# Reshaping a minibinder against a DNA repair protein

An arginine on one of the target's helices stood at the centre of this binding site, with a hydrophobic patch beside it. The target was methylated-DNA--protein-cysteine methyltransferase, and the binder was a three-helix protein of 66 residues. All structures and binding effects here are model predictions, and experiments might show otherwise.

Target sequence: MKSIFFYETSIGKIGIAEEGNAITNLYFHGEDVPEDAVVNETELLKEAGRQLQEYLAGERKEFDLPLSPVGTEFMQRVWDALCEIPYGETRCYQEIAQRIGNPKASRAVGLANNRNPIPIYIPCHRIIGKNGKLTGFRSGLGLKERLLELEEQHKDL

Starting binder: MSEEKISASEYNAIERELEEILEEALEKAESDEDIEEVFAYVKQRAKKYGNPPLVEELEEFEEIDE

Predicted starting complex, target first:
């Protein structure tokens, strides 16, 4: 049974879901949430919300939460590699492809990155084009810019 | 999609089908060559049934150089 709760943040109303004592999803403002989720602020969700607010305030650089994103084995490898990217740093798609052992699969990495069910906690915003170009994902481009800017401003504090 | 109208039920079924196809391609991909035809097929289907966000997404991935 999936529990969900919503937090008012500087980037809008954010839904966070958990199942089996691990975070499974983050929903941005305006995204559809699953109909079978029960609105219930568990202790895990309360802690996840607290850490999210700290991150958005520039006060937290790393998350300490159990995560259980659902996806294929390939997607899981990509998401794990994303979690290795330090706060305030970025990687290009080819670097991630190399890290996961599929060095010629940059476009597949891009798709897996865009299917990340727990954005922010799994830092899909830290992957960018090789020439530094931000790739535009739907509704995520402006947010991606804001998150990278937040991290750049706070990385040395 | 102005030429053909599909029901919400049909739209959702096609969307799920295409997502499953993409996931299967990712699971077996060792290189971008392995998925190139699948991405093109899914993009063509997305244009036809009227999912512009998916089309844009796949076009952006085609521009990833490495």
């Amino acid at each position: 049974m999936k529990s969900i709760f919503f937090y008012e943040t500087s980037i809008g109303k954010i839904g966070i879901a958990e199942e089996g004592n691990a975070i499974t999803n983050l929903y941005f403002h305006g995204e559809d949430v699953p109909e079978d989720a029960v609105v219930n602020e568990t202790e895990l969700l309360k802690e996840a919300g607290r850490q999210l607010q700290e991150y958005l305030a520039g006060e937290r650089k790393e998350f300490d939460l159990p995560l259980s994103p659902v996806g294929t084995e390939f997607m899981q490898r990509v998401w794990d590699a994303l979690c290795e990217i330090p706060y305030g740093e970025t990687r290009c798609y080819q670097e991630i492809a190399q890290r996961i052992g599929n060095p010629k699969a940059s476009r597949a990495v891009g798709l897996a990155n865009n299917r990340n069910p727990i954005p922010i906690y799994i830092p899909c915003h830290r992957i960018i084009g090789k020439n530094g170009k931000l790739t535009g994902f739907r509704s995520g481009l402006g947010l991606k810019e804001r998150l990278l800017e937040l991290e750049e401003q706070h990385k040395d504090l | 999609m102005s030429e053909e109208k599909i029901s919400a039920s049909e739209y959702n079924a096609i969307e799920r089908e295409l997502e499953e196809i993409l996931e299967e391609a990712l699971e077996k991909a060792e290189s971008d060559e392995d998925i190139e035809e699948v991405f093109a097929y899914v993009k063509q289907r997305a244009k036809k049934y009227g999912n512009p966000p998916l089309v844009e997404e796949l076009e952006e991935f085609e521009e990833i150089d490495e």

That arginine, the target's R107, lay against binder helices 2 and 3, while helix 1 covered the target's F74, M75 and L111. Below, residues numbered up to 66 belong to the binder and higher numbers to the target. Each round mutated the current lead and was compared with it.

## The first loop and helix 3

Round 1 combined E27->K and E30->T. The binder's E27 had rested on the target's T72, while E30 only grazed N102 and A105. The pair ranked higher and became the current lead. K27 stayed on T72, and T30 made a backbone hydrogen bond with N102. That bond may have secured the loop, though neither mutation was tested alone.

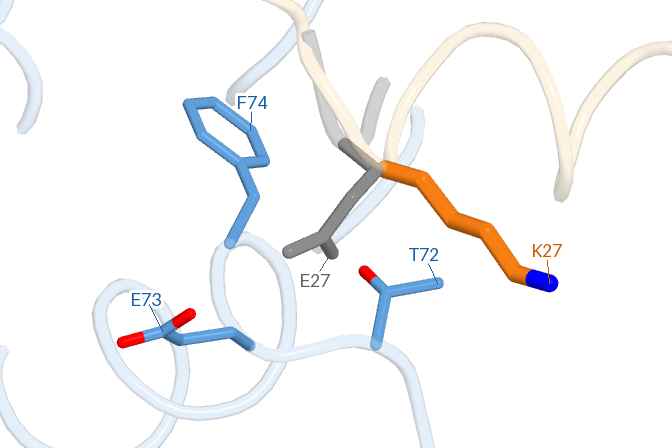
E27->K beside target T72, E73 and F74, with the old side chain gray, the new one orange and target residues blue. The close-ups each come from a single predicted structure, whose polar contacts are dashed; the text follows the consensus of the predictions, so the two can differ.

In round 2, F61->L replaced a ring that had touched the target's R107, G110, L111 and N114, at a position whose backbone hydrogen-bonded to R107. The variant was predicted to bind better and was carried forward. L61 kept only G110 and L111. With contacts lost, the gain had no obvious explanation, although leucine may have fitted against the target helix more comfortably.

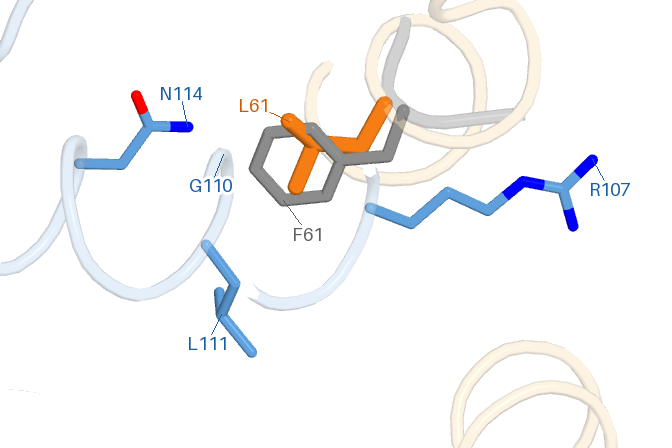
F61->L with target R107, G110, L111 and N114.

## Around the central arginine

Round 3 paired I35->D with E66->Y. I35 had packed against the target's R107 and A108, and E66 had brushed Q94 and K130. The design ranked far lower and was dropped. Its pose shifted: D35 formed a salt bridge with R107, Y66 reached Y93, and L26 left L111. The new contacts seemingly could not repay the disturbed packing, plausibly caused by putting a charge at a hydrophobic position.

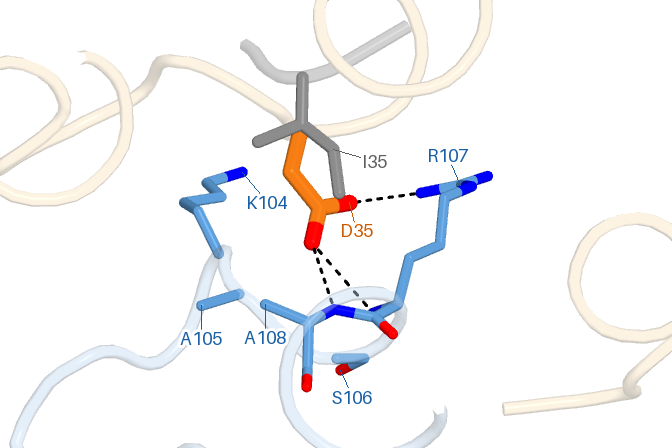
I35->D with target K104 through A108, the old binder overlaid on the new pose.

S31->G and E62->L followed in round 4. S31 had leaned on the target's K104, while E62 lay against R107 and held it through a backbone hydrogen bond. The ranking hardly moved, so the current lead stayed. G31 lost the K104 contact, but L62 preserved the bond, which needed no glutamate side chain.

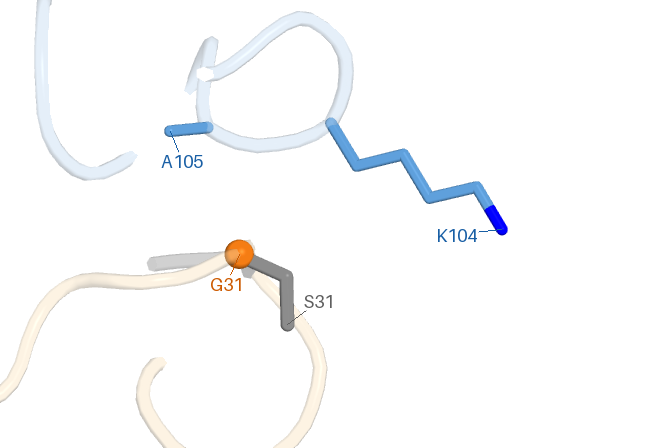
S31->G near target K104 and A105.

## The hydrophobic patch

Round 5 tested L26->V, at a leucine nestled among the target's F74, M75, A108, L111 and A112. Predicted binding was worse, and leucine stayed. V26 no longer reached M75 or A112. Valine is shorter and less suited to helices, so it probably filled this hollow poorly.

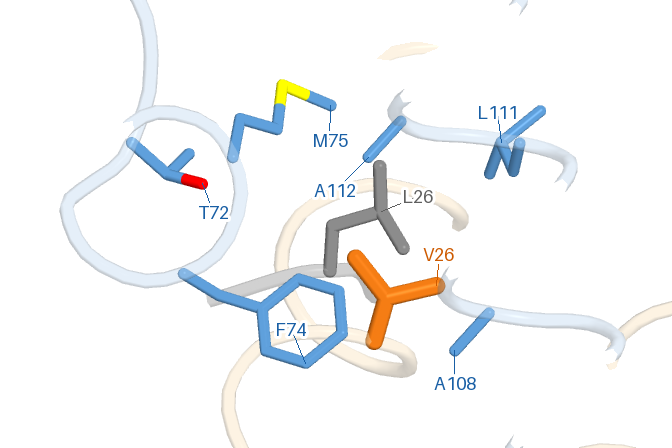
L26->V among target T72, F74, M75, A108, L111 and A112.

## Helix 3 and the flanking loops

E60->N, in round 6, altered a glutamate that had touched the target's T135 and hydrogen-bonded to the backbone of G136. The variant ranked about level and was not kept. N60 made no lasting contact, suggesting that this edge of the site contributed little.

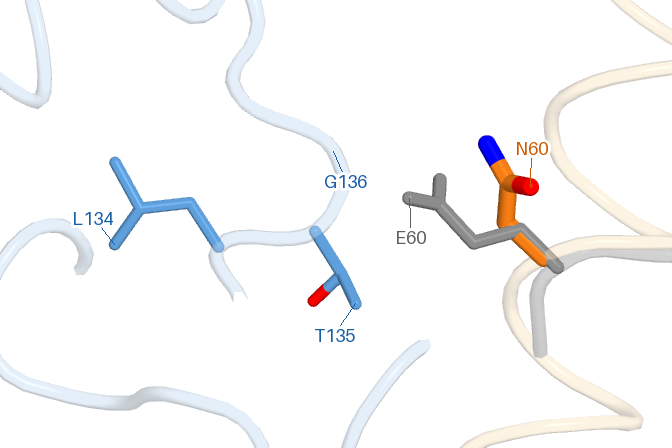
E60->N beside target L134, T135 and G136.

Round 7 introduced E62->P where glutamate had packed on the target's R107 and bonded to it through the backbone. This design was predicted to bind far worse and was discarded. P62 touched Y93, R107 and G110, but the hydrogen bond disappeared, as did E60's contacts. Since leucine had been tolerated, proline's rigid ring probably distorted the end of helix 3.

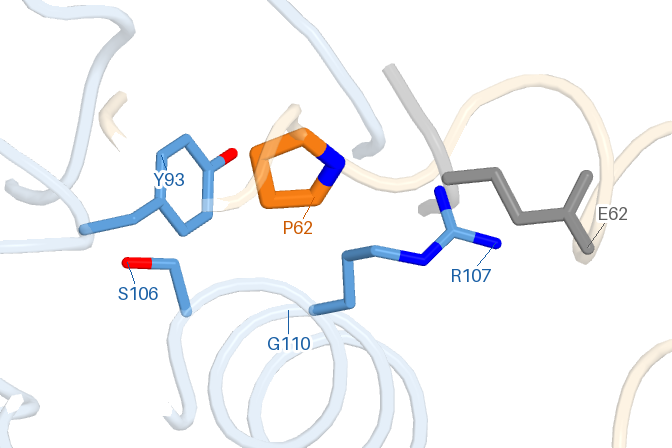
E62->P with target Y93, S106, R107 and G110, the old binder overlaid on the new pose.

Round 8 brought K27->T and E66->S. K27 had sat on the target's T72, and E66 had skimmed Q94 and K130. No clear difference emerged, leaving the current lead in place. T27 still met T72 and S66 remained marginal, so lysine's charge appeared dispensable.

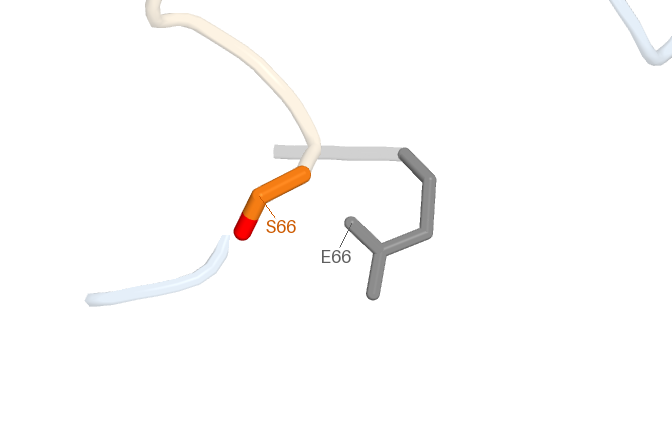
E66->S, the old binder overlaid on the new pose, with no target residue near enough to draw.

In round 9, A29->H accompanied E62->L. A29 had been in faint contact with the target's F74, N102 and A108, and E62 had its packing and backbone bond with R107. The combination ranked higher, and both mutations entered the current lead. L62 retained the bond, while H29 had no persistent target contact. Elsewhere, T30 settled onto A108, E36 formed a salt bridge with R107, and F39 packed against that arginine. An indirect adjustment of the loop was one possible cause.

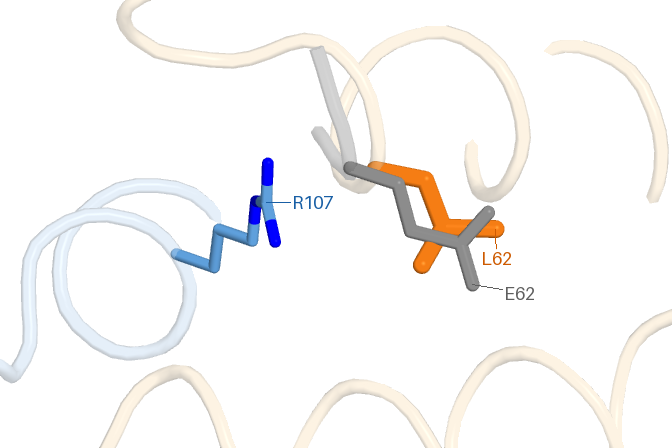
E62->L next to target R107.

Round 10 tried E63->A and I64->V. E63 had scarcely reached the target's K133, whereas I64 lay on Y93, S106 and R107. Predicted binding was much the same, and neither was adopted. A63 made no steady contact, and V64 kept isoleucine's partners, so a smaller branched side chain apparently sufficed.

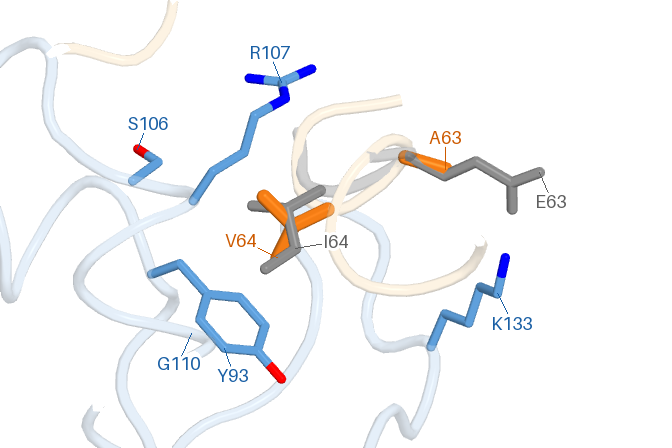
I64->V and E63->A with target Y93, S106, R107, G110 and K133.

## The polar rim and the binder's tail

L22->I and E57->D made up round 11. L22 had packed on the target's L111, while E57 had a hydrogen bond to N114 and a salt bridge with R115. The result ranked far lower and was rejected. I22 still touched L111, but D57 lost both polar interactions. Aspartate probably had the charge without the reach, although isoleucine's branching could also have hurt.

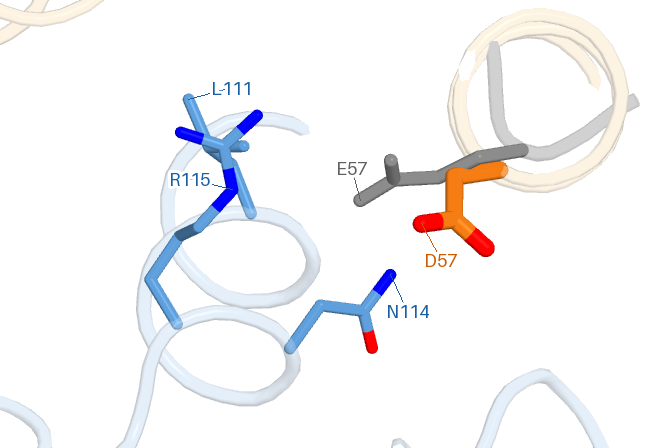
E57->D near target L111, N114 and R115.

Round 12 combined L62->Q and E66->M. Both old residues had engaged the target's R107, L62 through its backbone and E66, in the current lead, through a salt bridge. The variant ranked on a par and was set aside. Q62 kept the backbone bond and M66 only grazed R107, implying that the terminal salt bridge was worth little.

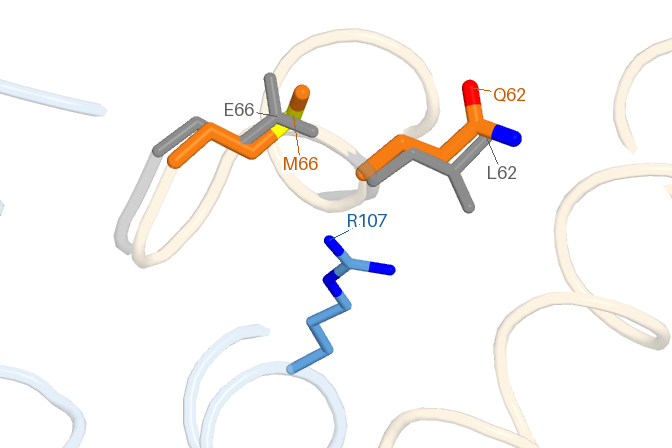
L62->Q and E66->M around target R107.

For round 13, S31->A and E63->Y changed residues that had only brushed the target's K104 and K133, respectively. The prediction was essentially unchanged, as was the current lead. A31 still skimmed K104 and Y63 found no stable partner, as might be expected at the periphery.

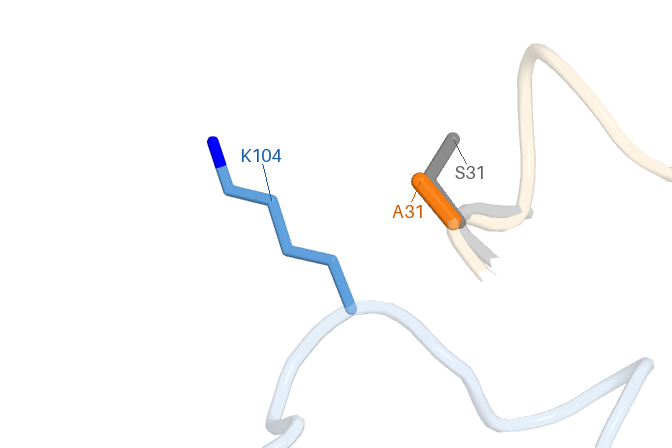
S31->A beside target K104.

Round 14 made the reversal L62->E, at the residue whose backbone bonded to the target's R107. It ranked about the same, and leucine remained. E62 held the same bond. This pointed to H29 as the likelier source of the gain in round 9, though the contacts did not reveal how.

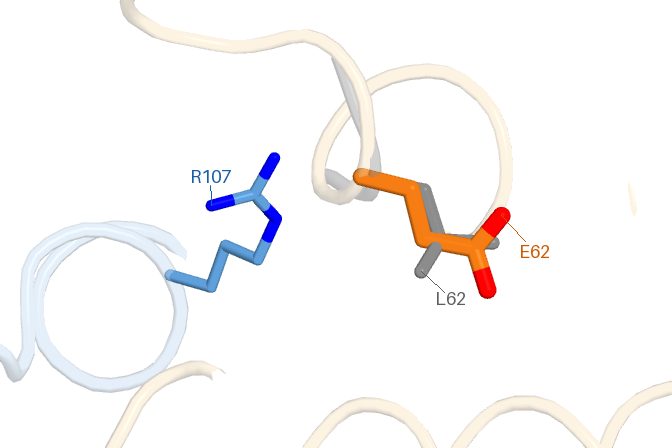
L62->E next to target R107.

## Helix 2 and its neighbours across the interface

In round 15, I35->F came with E66->Q. I35 had packed on the target's A108, and E66 had its salt bridge with R107. The pair was predicted to bind worse and was not retained. F35 still met A108 and Q66 lost the bridge, while T30 let go of N102 and A108. Because losing that bridge had been tolerated in round 12, the bulky ring was the likelier cause, perhaps by displacing the loop.

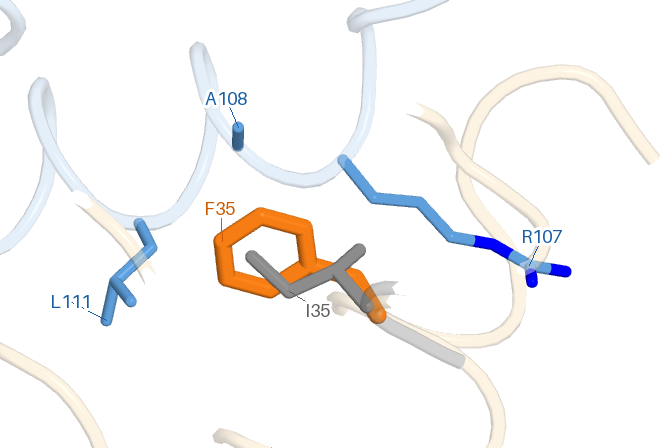
I35->F with target R107, A108 and L111.

Round 16 joined D32->L to E57->A. D32 had lain along the target's K104 through R107, hydrogen-bonding to the backbone of K104, S106 and R107, while E57 held N114 and R115. The ranking fell steeply, and the current lead stood. L32 merely packed on F74 and A105, A57 hardly reached N114, and T30 lost its contacts. Aspartate can cap the exposed backbone amides at the start of a helix, which leucine cannot do. Either lost anchor could have explained the fall.

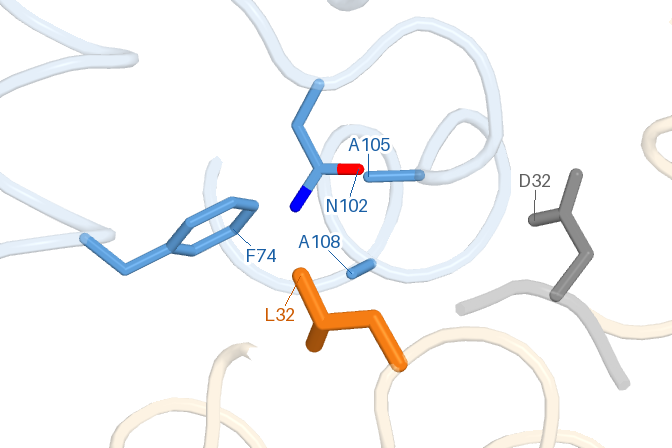
D32->L with target F74, N102, A105 and A108, the old binder overlaid on the new pose.

E60->Q, in round 17, removed the charge from a residue hydrogen-bonded to the backbone of the target's G136. Predicted binding held steady, and the mutation was not taken up. Q60 made the same bond, which apparently required no charge.

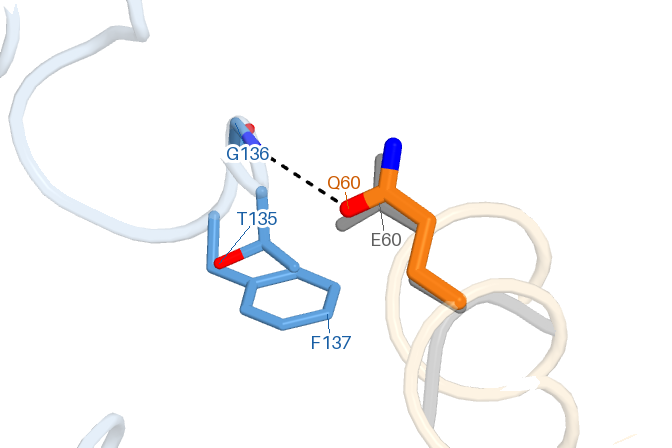
E60->Q beside target T135, G136 and F137.

Round 18 tested L22->M, where leucine had rested on the target's L111. The two designs ranked alike, so leucine stayed. M22 also packed on L111, its flexible hydrophobic chain presumably serving equally well.

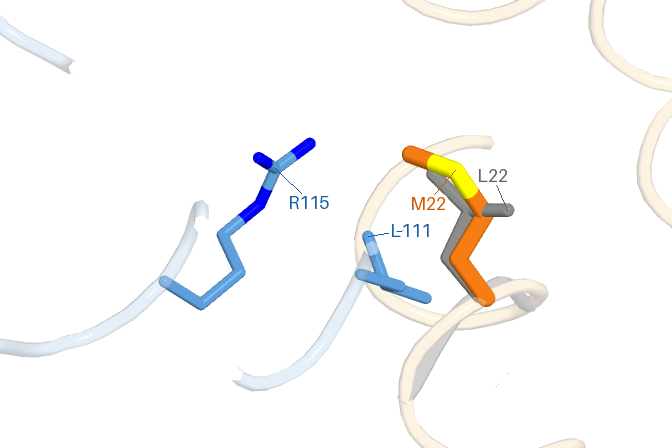
L22->M near target L111 and R115.

## What the target favored

The best design came from round 9 and carried E27->K, A29->H, E30->T, F61->L and E62->L. It ranked far higher than the starting binder, with a confidently predicted interface.

Final binder: MSEEKISASEYNAIERELEEILEEALKKHTSDEDIEEVFAYVKQRAKKYGNPPLVEELEELLEIDE

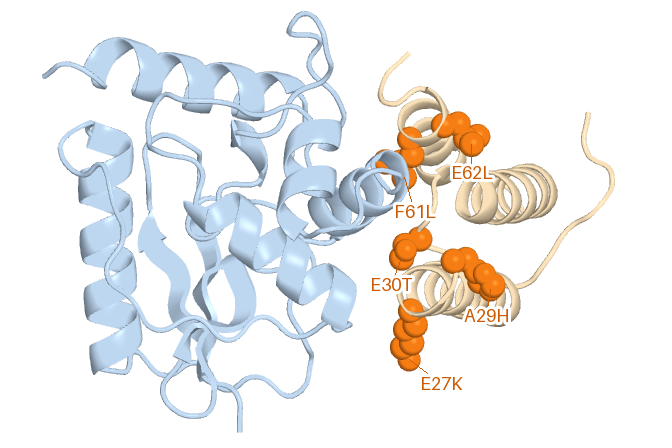
The final complex, with the target pale blue, the binder pale orange and side chains differing from the start as orange spheres.

The predictions favored aliphatic side chains over the target's A108 and L111 and the adjoining surface: leucine at binder positions 26 and 61, leucine or methionine at 22, and isoleucine at 35. Around this core, they favored D32 against the target backbone from K104 to R107, a full-length E57 reaching N114 and R115, and a loop carrying H29 and T30. The evidence for positions 30, 32, 35 and 57 came only from paired mutations.

Binder positions 27, 31, 60, 63 and 66 tolerated substitution, position 64 accepted valine, and position 62 accepted glutamate, leucine or glutamine, each preserving the backbone bond to R107. The predictions argued against proline at 62 and valine at 26 and, less conclusively, against a charge or a large ring at 35, a hydrophobic replacement for D32, or a shorter side chain at 57.